User: The target is phosphoglycerate mutase from Actinomycetes.

Target sequence: MRLILVRHGQTPSNVAGELDTAVPGAPLTALGHRQADALPDALADEDVAGVYASVLTRTQLTAAPLAAARGLEVVVLDGLEEISAGDLEMRADDDAVAAYADTVAAWIDGDLAVEMPGGPDGHSFFDRYDAALATIAGAHPADATVVAFSHGAAIRTVAARHGGHADHRLLNTGAVVLEGSPAGWTVASWSLQPLGGAHLAGDTSHDVTGDPDPV

Starting minibinder: MEEIQYKLYKAAIEIKRRNDESFEEEMSEIIELIRDILDNSGDIEDFDEDDYIFFKILLNYAEQVLRERR

Predicted starting complex, target first:
């Protein structure tokens, strides 16, 4: 199958540089809504069989324009959530951001036993994310194209495990395309910029979950 | 609406994080405010479907967290 993983639109927490990872999640900014509204046209050549979002508000809001344009419902699915910041939740200081980024980098390097402070380890993260992708794959024909709205650090980490580049940024409404199945995914493409166009990128200087080196 | 949405979001997560003796009272105030917004949404200028989606999700979260505290 072709699985398009889209990072949610910009939130006030992205602008503030906050590690906002827990439910329910922040809303979108005005720019975030423009990013979301551009997705139906940006994906016009894709025959989308389904639209999924994590349990967080920002992914559901980002998914809504595409789903409406295609006559689909947004399927809210557990497991697509952002990598939990644990004790670092809602911090924006350099030490917290560096600790979050260092944990993510360790998982990408294969050190899955490293724990997020007060949070999960890499085994826990991959177990839930892989289960969510398997649920999506099981719900559609093998040749289907599906869009799933998820989060910057989560998408980058999963993509890196399947042959993506660990050092790539993923801006709000940027995307990674996976092809294959739960038995083996490969990264078919990585779009750093908003799918609606680079003019929608905005100020990314404080975006800590989409950047491999935020500090 | 974005400013109000973000402020209510931050208030709700802070009440949950503190988990102190004021939890039930403060969370109930958040719930009542969100319900009033939703009930009167037809009277609010520029209230759109995205605003409705956000407040419904936040309301469900706040109600669930309050129920689980009990």
């Amino acid at each position: 199958m072709r699985l398009i993983l889209v990072r949610h639109g910009q939130t006030p927490s992205n602008v503030a540089g906050e590690l906002d990872t827990a439910v329910p999640g922040a809303p979108l900014t005005a720019l975030g809504h423009r990013q979301a509204d551009a997705l139906p046209d940006a994906l016009a050549d894709e025959d989308v069989a389904g639209v999924y979002a994590s349990v967080l508000t920002r992914t559901q809001l980002t998914a809504a324009p595409l789903a409406a344009a295609r006559g689909l419902e947004v399927v809210v699915l557990d497991g697509l959530e952002e990598i939990s910041a644990g004790d670092l939740e809602m911090r924006a200081d350099d030490d917290a951001v560096a600790a979050y980024a260092d944990t993510v980098a360790a998982w990408i390097d294969g050190d899955l036993a490293v724990e997020m402070p007060g949070g999960p380890d890499g085994h826990s993260f991959f177990d839930r994310y892989d289960a969510a992708l398997a649920t999506i794959a099981g719900a559609h024909p093998a040749d289907a194209t599906v869009v799933a709205f998820s989060h910057g650090a989560a998408i980058r980490t999963v993509a890196a495990r399947h042959g993506g580049h660990a050092d790539h940024r993923l801006l709000n409404t940027g995307a990674v395309v996976l092809e294959g199945s739960p038995a083996g995914w490969t990264v078919a493409s990585w779009s750093l910029q908003p799918l609606g166009g680079a003019h929608l990128a905005g100020d990314t200087s404080h975006d800590v979950t989409g950047d491999p080196d935020p500090v | 609406m974005e400013e109000i949405q973000y402020k209510l979001y931050k208030a709700a997560i802070e009440i949950k994080r503190r988990n102190d003796e004021s939890f039930e009272e403060e969370m109930s105030e958040i719930i009542e405010l969100i319900r009033d917004i939703l009930d009167n949404s037809g009277d609010i200028e520029d209230f759109d479907e995205d605003d409705y989606i956000f407040f419904k999700i936040l309301l469900n979260y706040a109600e669930q967290v309050l129920r689980e505290r009990r």

Expert: All structures and binding effects here are computed, so they are presumably reasonable estimates but not measurements.

User: The first candidate has leucine in place of Ile53, which sits in the binder's third helix against target Leu61. Estimate whether this improves, impairs or maintains binding.

Expert: It likely improves binding, and this candidate becomes the template for further replacements. Leucine rests on the same Leu61, so the contacts don't explain the gain. Leucine generally suits a helix better than isoleucine, which branches near the backbone, and that may help.

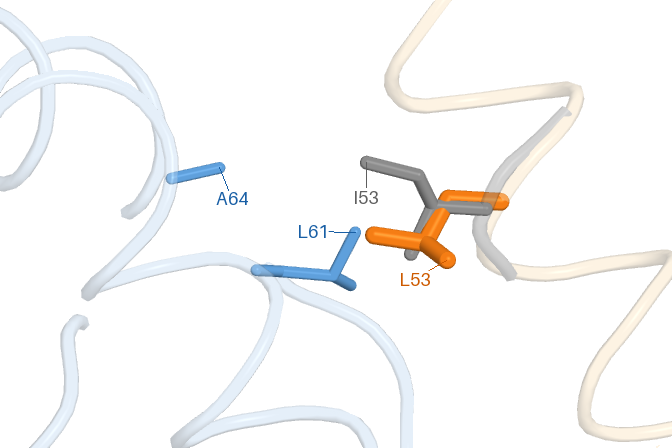
Leucine in place of binder Ile53 near target Leu61 and Ala64, with the old side chain gray, the new one orange and target residues blue. Throughout, dashed lines are the polar contacts of just the one model drawn; the text goes by what most predictions agree on, which may be fewer bonds.

User: Further along that helix, Tyr61 lies against target Val23 and Pro24. How would tryptophan in its place change engagement with the target?

Expert: It is predicted to strengthen engagement, so Trp61 joins Leu53 in the template. Tryptophan meets the same loop residues, and its broader ring system probably covers their nonpolar surface more fully.

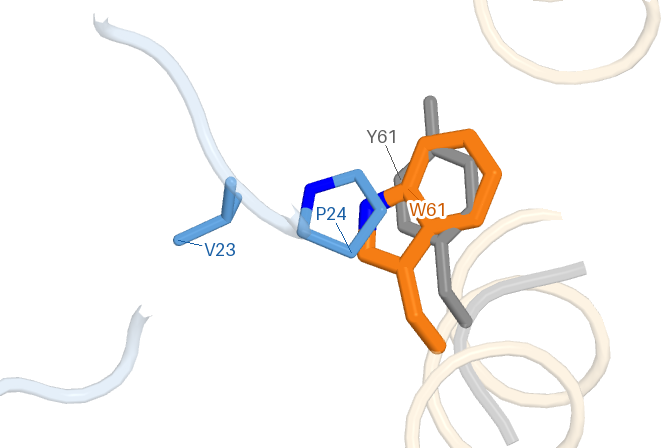
Tryptophan in place of binder Tyr61, with target Val23 and Pro24.

User: In the binder's first helix, Tyr6 touches target Pro12 and Pro27 and hydrogen bonds to Glu18. Up, down or flat: binding with serine in place of Tyr6?

Expert: Sharply down in the prediction, so the template keeps tyrosine. Serine makes no lasting contact with the target, and binder Lys10 also loses its hold on target Met90. Serine is presumably too small to fill the space the ring occupied.

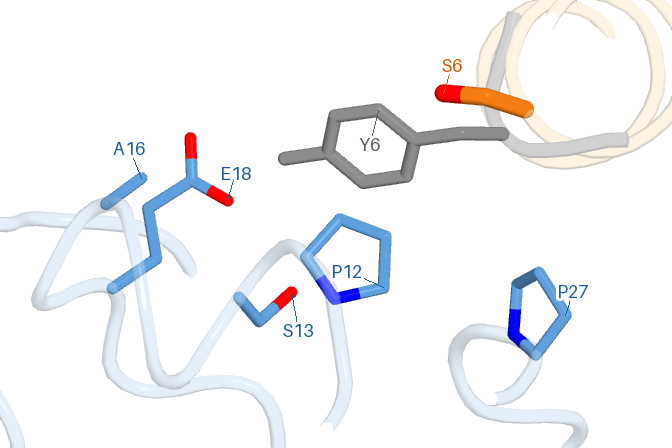
Serine in place of binder Tyr6, with target Pro12, Ser13, Ala16, Glu18 and Pro27.

User: Binder Lys10, a turn further on, forms a salt bridge with target Glu18 and leans on Met90. Might a candidate with glutamate in place of Lys10 be expected to bind more poorly?

Expert: Yes, much poorer binding is expected, and lysine stays. The new carboxylate sits near that of target Glu18, and binder Tyr9 no longer nestles against target Asp20. Turning an attraction into a repulsion is the likely cause.

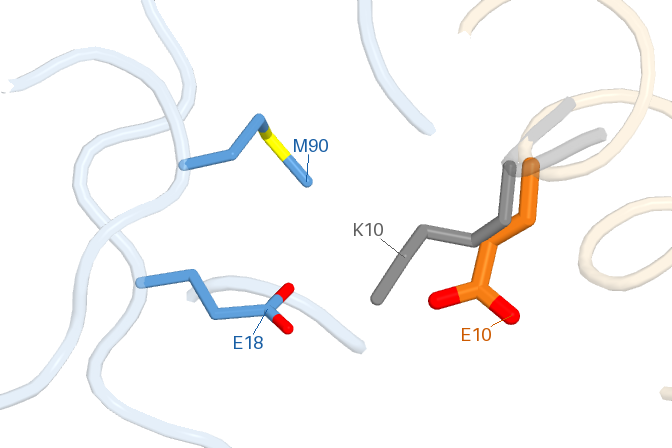
Glutamate in place of binder Lys10, with target Glu18 and Met90.

User: Return to binder Tyr6 and its target partners Pro12, Pro27 and Glu18. Estimate whether histidine in its place improves, impairs or maintains binding.

Expert: It likely maintains binding, which leaves the template as it is. Histidine keeps only the Pro12 contact, and binder Glu2 loses a hydrogen bond to the backbone of target Ala30. Taken with serine, this suggests that a ring against Pro12 matters more than the hydrogen bond to Glu18.

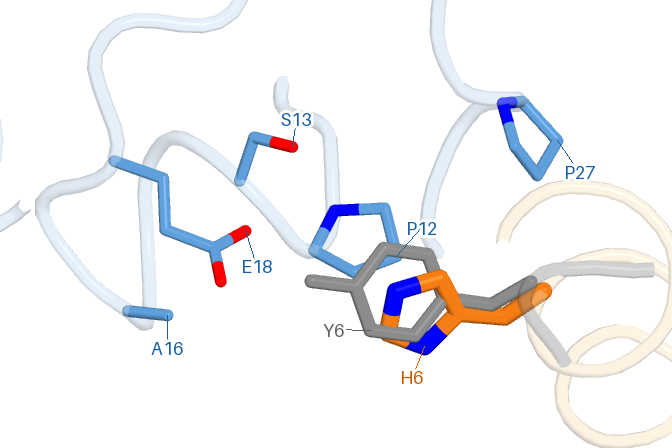
Histidine in place of binder Tyr6, with target Pro12, Ser13, Ala16, Glu18 and Pro27.

User: Gln5, in the same helix, rests on target Pro27. How would leucine in place of Gln5 change engagement?

Expert: Predicted engagement weakens, so glutamine remains. Leucine still touches Pro27, and the contacts offer no clear explanation. Perhaps glutamine's slender chain can lie on the proline while its polar tip stays in water.

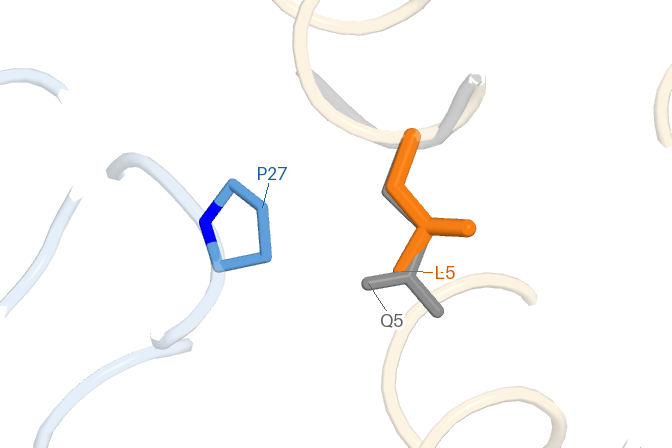
Leucine in place of binder Gln5, with target Pro27.

User: Near the start of the binder, Glu2 touches target Thr29 and hydrogen bonds to the backbone of Ala30. Up, down or flat: binding with serine in place of Glu2?

Expert: Flat, as modelled, and the template is unchanged. Serine gives up those contacts and hydrogen bonds to the backbone of target Leu28 instead. The new bond may offset the loss, or this position may simply contribute little.

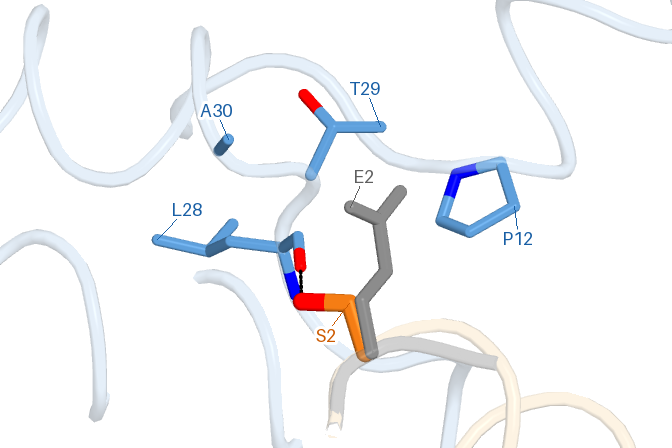
Serine in place of binder Glu2, with target Pro12, Leu28, Thr29 and Ala30.

User: Consider binder Gln5 on target Pro27 again. Might valine in its place be expected to bind more poorly?

Expert: Yes, far poorer binding is expected, so Gln5 stays. Valine still meets Pro27, and contacts even appear elsewhere: binder Tyr9 hydrogen bonds to the backbone of target Ala26, while binder Ile13 and Leu58 reach target Pro24. These gains don't account for the drop. Like leucine, valine lacks the polar tip, and its poor fit to helices may add to the cost.

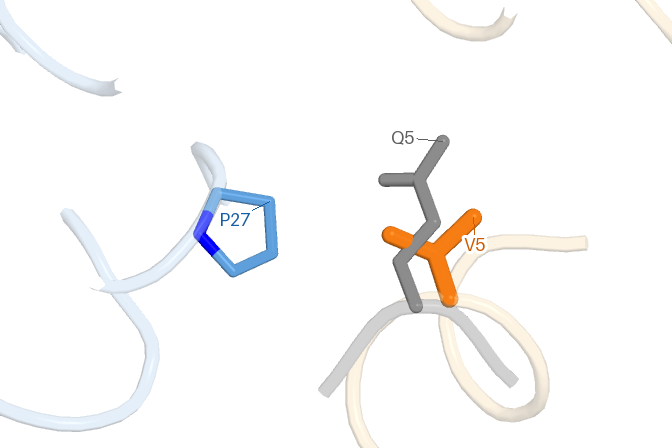
Valine in place of binder Gln5, with target Pro27.

User: Phe54, in the binder's third helix, sits against target Pro27, Thr57 and Leu61. Estimate whether asparagine in place of Phe54 improves, impairs or maintains binding.

Expert: It likely impairs binding severely, and phenylalanine is retained. The prediction no longer places the binder reliably, so no new contacts can be described. The ring probably serves as a hydrophobic anchor between the target's loop and helix, a role that a small polar amide cannot fill.

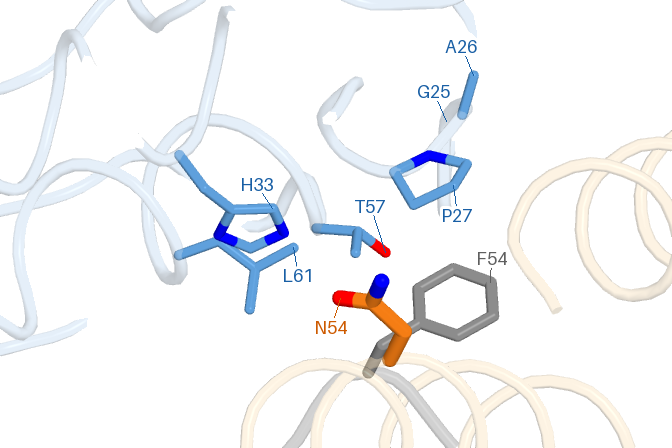
Asparagine in place of binder Phe54, with target Gly25, Ala26, Pro27, His33, Thr57 and Leu61.

User: The template's Trp61 covers target Val23 and Pro24. How would phenylalanine in its place change engagement?

Expert: It is expected to weaken engagement, so tryptophan stays. Phenylalanine reaches the same residues with a smaller ring. Since tyrosine also trails tryptophan, ring area seems to be what counts here.

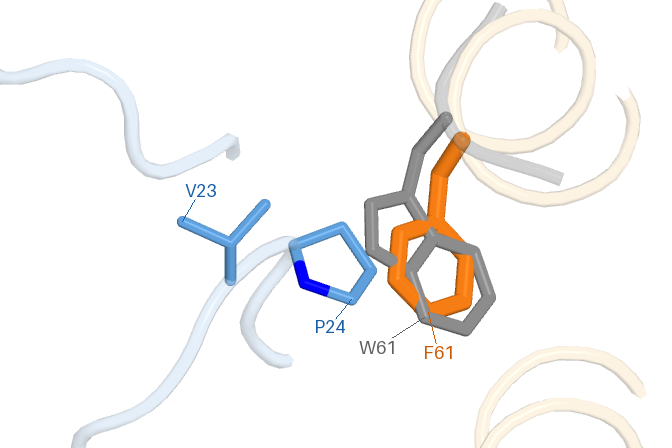
Phenylalanine in place of binder Trp61, with target Val23 and Pro24.

User: Binder Ile57, in the third helix, touches target Thr57 and Gln60. Up, down or flat: binding with methionine in place of Ile57?

Expert: Up, by the prediction, and Met57 enters the template. Methionine keeps those contacts and extends to target Leu61. A nonpolar side chain with no branch next to the backbone may settle more easily between the binder's helix and the target's.

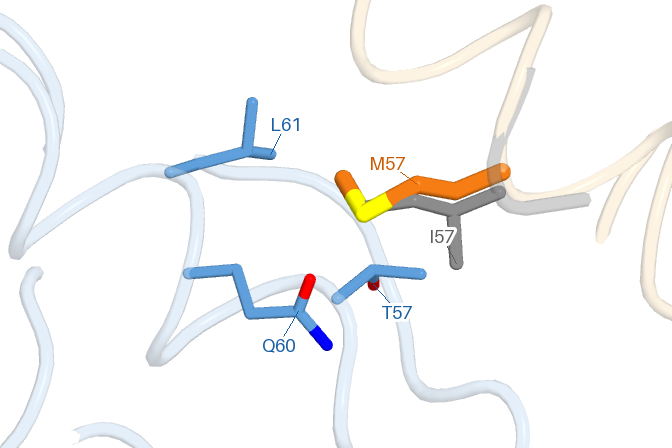
Methionine in place of binder Ile57, with target Thr57, Gln60 and Leu61.

User: Tyr9, in the binder's first helix, lies along the target loop from Pro24 to Pro27, and both touches and hydrogen bonds to Asp20. Might methionine in place of Tyr9 be expected to bind more poorly?

Expert: Yes, binding is expected to be much poorer, and Tyr9 is kept. Methionine reaches only target Gly25 and Ala26. Binder Ile13 loses target Met90, though binder Glu2 picks up target Pro12 and binder Tyr6 picks up target Ala26. The loop seems to need a flat ring, a hydroxyl for Asp20, or both; this replacement removes them together.

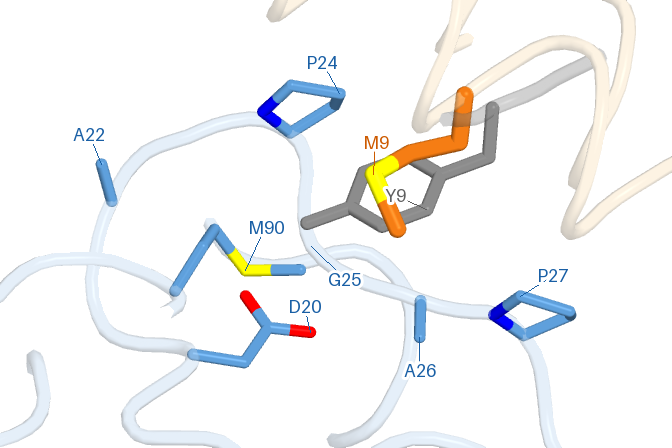
Methionine in place of binder Tyr9, with target Asp20, Ala22, Pro24, Gly25, Ala26, Pro27 and Met90.

User: One turn on, binder Ile13 contacts target Met90. Estimate whether arginine in place of Ile13 improves, impairs or maintains binding.

Expert: It likely maintains binding, so the template keeps isoleucine. Arginine preserves the Met90 contact and adds salt bridges to target Asp20 and Glu89. Their benefit may be cancelled by the cost of pulling charged groups out of water and fixing a flexible chain.

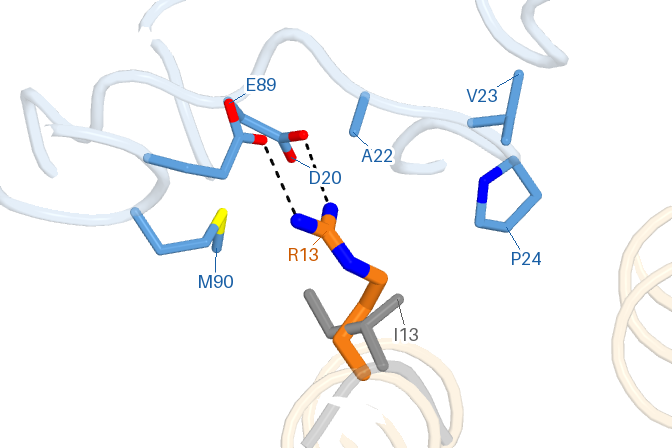
Arginine in place of binder Ile13, with target Asp20, Ala22, Val23, Pro24, Glu89 and Met90.

User: The template's Met57 meets target Thr57, Gln60 and Leu61. How would leucine in its place change engagement?

Expert: Predicted engagement is about the same, and methionine stays. Leucine touches Thr57 and Gln60 but not Leu61. That suggests methionine's advantage over isoleucine owes less to reaching Leu61 than to the shape of the nonpolar side chain near the backbone.

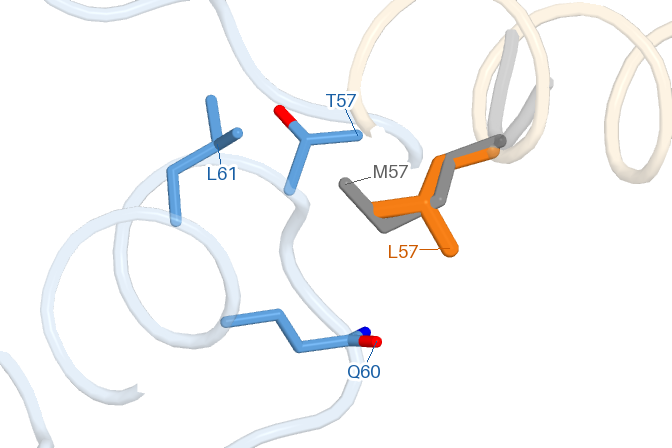
Leucine in place of binder Met57, with target Thr57, Gln60 and Leu61.

User: Phe55, in the binder's third helix, has no persistent contact with the target. Up, down or flat: binding with leucine in place of Phe55?

Expert: Flat in the prediction, with no change to the template. Leucine also stays clear of the target, and presumably serves the binder's fold about as well.

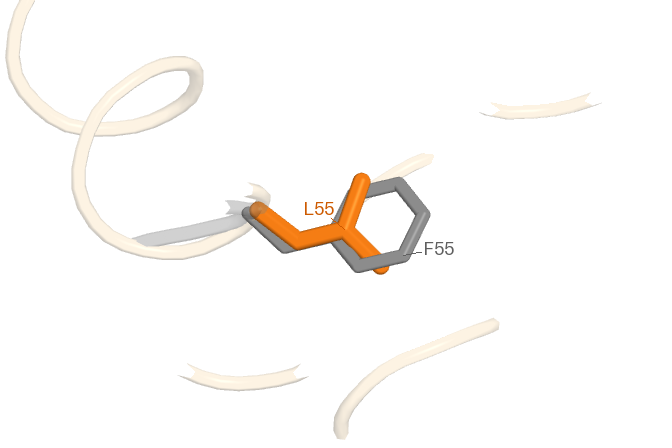
Leucine in place of binder Phe55, with no target residue close enough to show.

User: Asp50, early in that helix, touches and hydrogen bonds to target His33, and lies near the similarly charged Asp37. Might glycine in place of Asp50 be expected to bind more poorly?

Expert: No, predicted binding is similar, and Asp50 remains. Glycine loses His33 and only grazes target Leu61. Relief from the repulsion with Asp37 may balance the lost hydrogen bond.

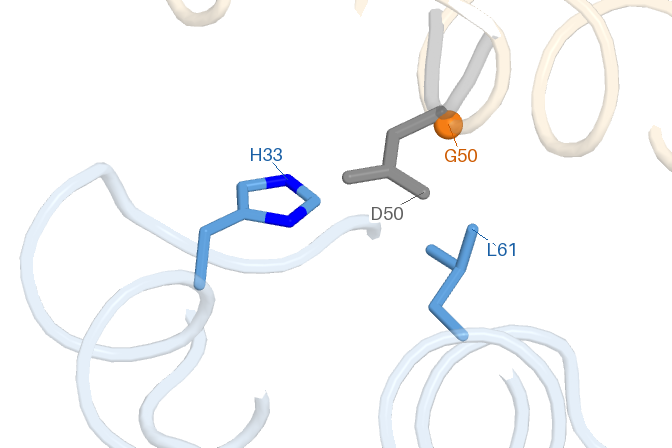
Glycine in place of binder Asp50, with target His33 and Leu61.

User: Phe23, in the binder's second helix, does not consistently touch the target. Estimate whether leucine in place of Phe23 improves, impairs or maintains binding.

Expert: It likely maintains binding, and the template stands. Leucine makes no regular target contact either, so this exchange of hydrophobic residues probably leaves the interface undisturbed.

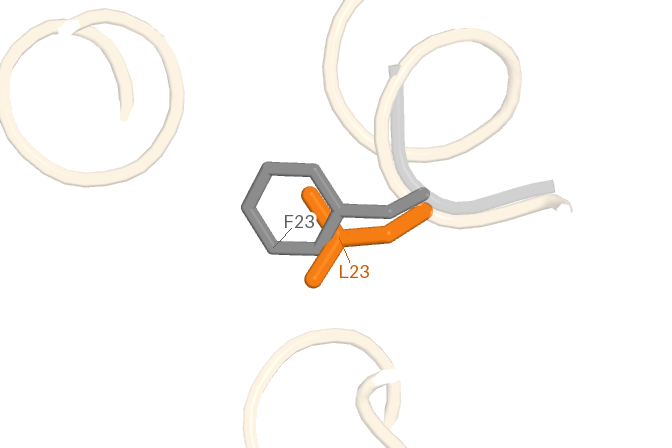
Leucine in place of binder Phe23, with no target residue near enough to draw.

User: Back to binder Met57, against target Thr57, Gln60 and Leu61. How would glutamate in its place change engagement?

Expert: It is predicted to weaken engagement greatly, so Met57 is retained. Glutamate only brushes target Pro24 and Thr57. Binder Tyr9 leaves target Pro27 while gaining Met90 and a hydrogen bond to the Ala22 backbone, and binder Asp50 gains target Leu61 while losing its close fit with His33 and its proximity to Asp37. A charge is probably costly at a site that suits nonpolar side chains.

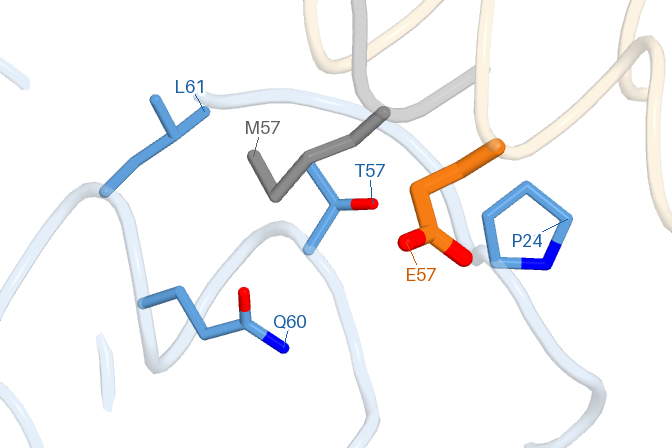
Glutamate in place of binder Met57, with target Pro24, Thr57, Gln60 and Leu61.

User: Which design is best overall?

Expert: The template with leucine in place of Ile53, methionine in place of Ile57 and tryptophan in place of Tyr61. It is predicted to bind far better than the starting design, with a confidently modelled interface.

Final sequence: MEEIQYKLYKAAIEIKRRNDESFEEEMSEIIELIRDILDNSGDIEDFDEDDYLFFKMLLNWAEQVLRERR

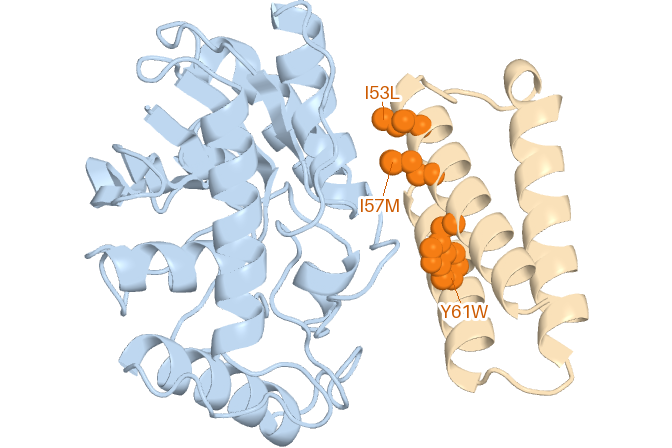
The final complex, with the target pale blue, the binder pale orange and side chains that differ from the start as orange spheres.

User: What does this target want from a binder?

Expert: The predictions favor a hydrophobic face on the binder's third helix: Phe54 against target Pro27, Thr57 and Leu61, leucine at 53, methionine or leucine at 57, and a large tryptophan ring at 61 over target Val23 and Pro24.

On the binder's first helix, they favor Tyr9 along the target loop and Asp20, a tyrosine or histidine ring at 6 against target Pro12, and positively charged Lys10 facing target Glu18. Glutamine is preferred at 5, even beside a nonpolar proline. Binder positions 2, 13, 23, 50 and 55 each tolerate the one replacement tried, and extra salt bridges from 13 bring no clear predicted gain.

The predictions argue against removing the rings at binder positions 6, 9 and 54, shrinking the ring at 61, putting leucine or valine at 5, and placing a negative charge at 10 or 57.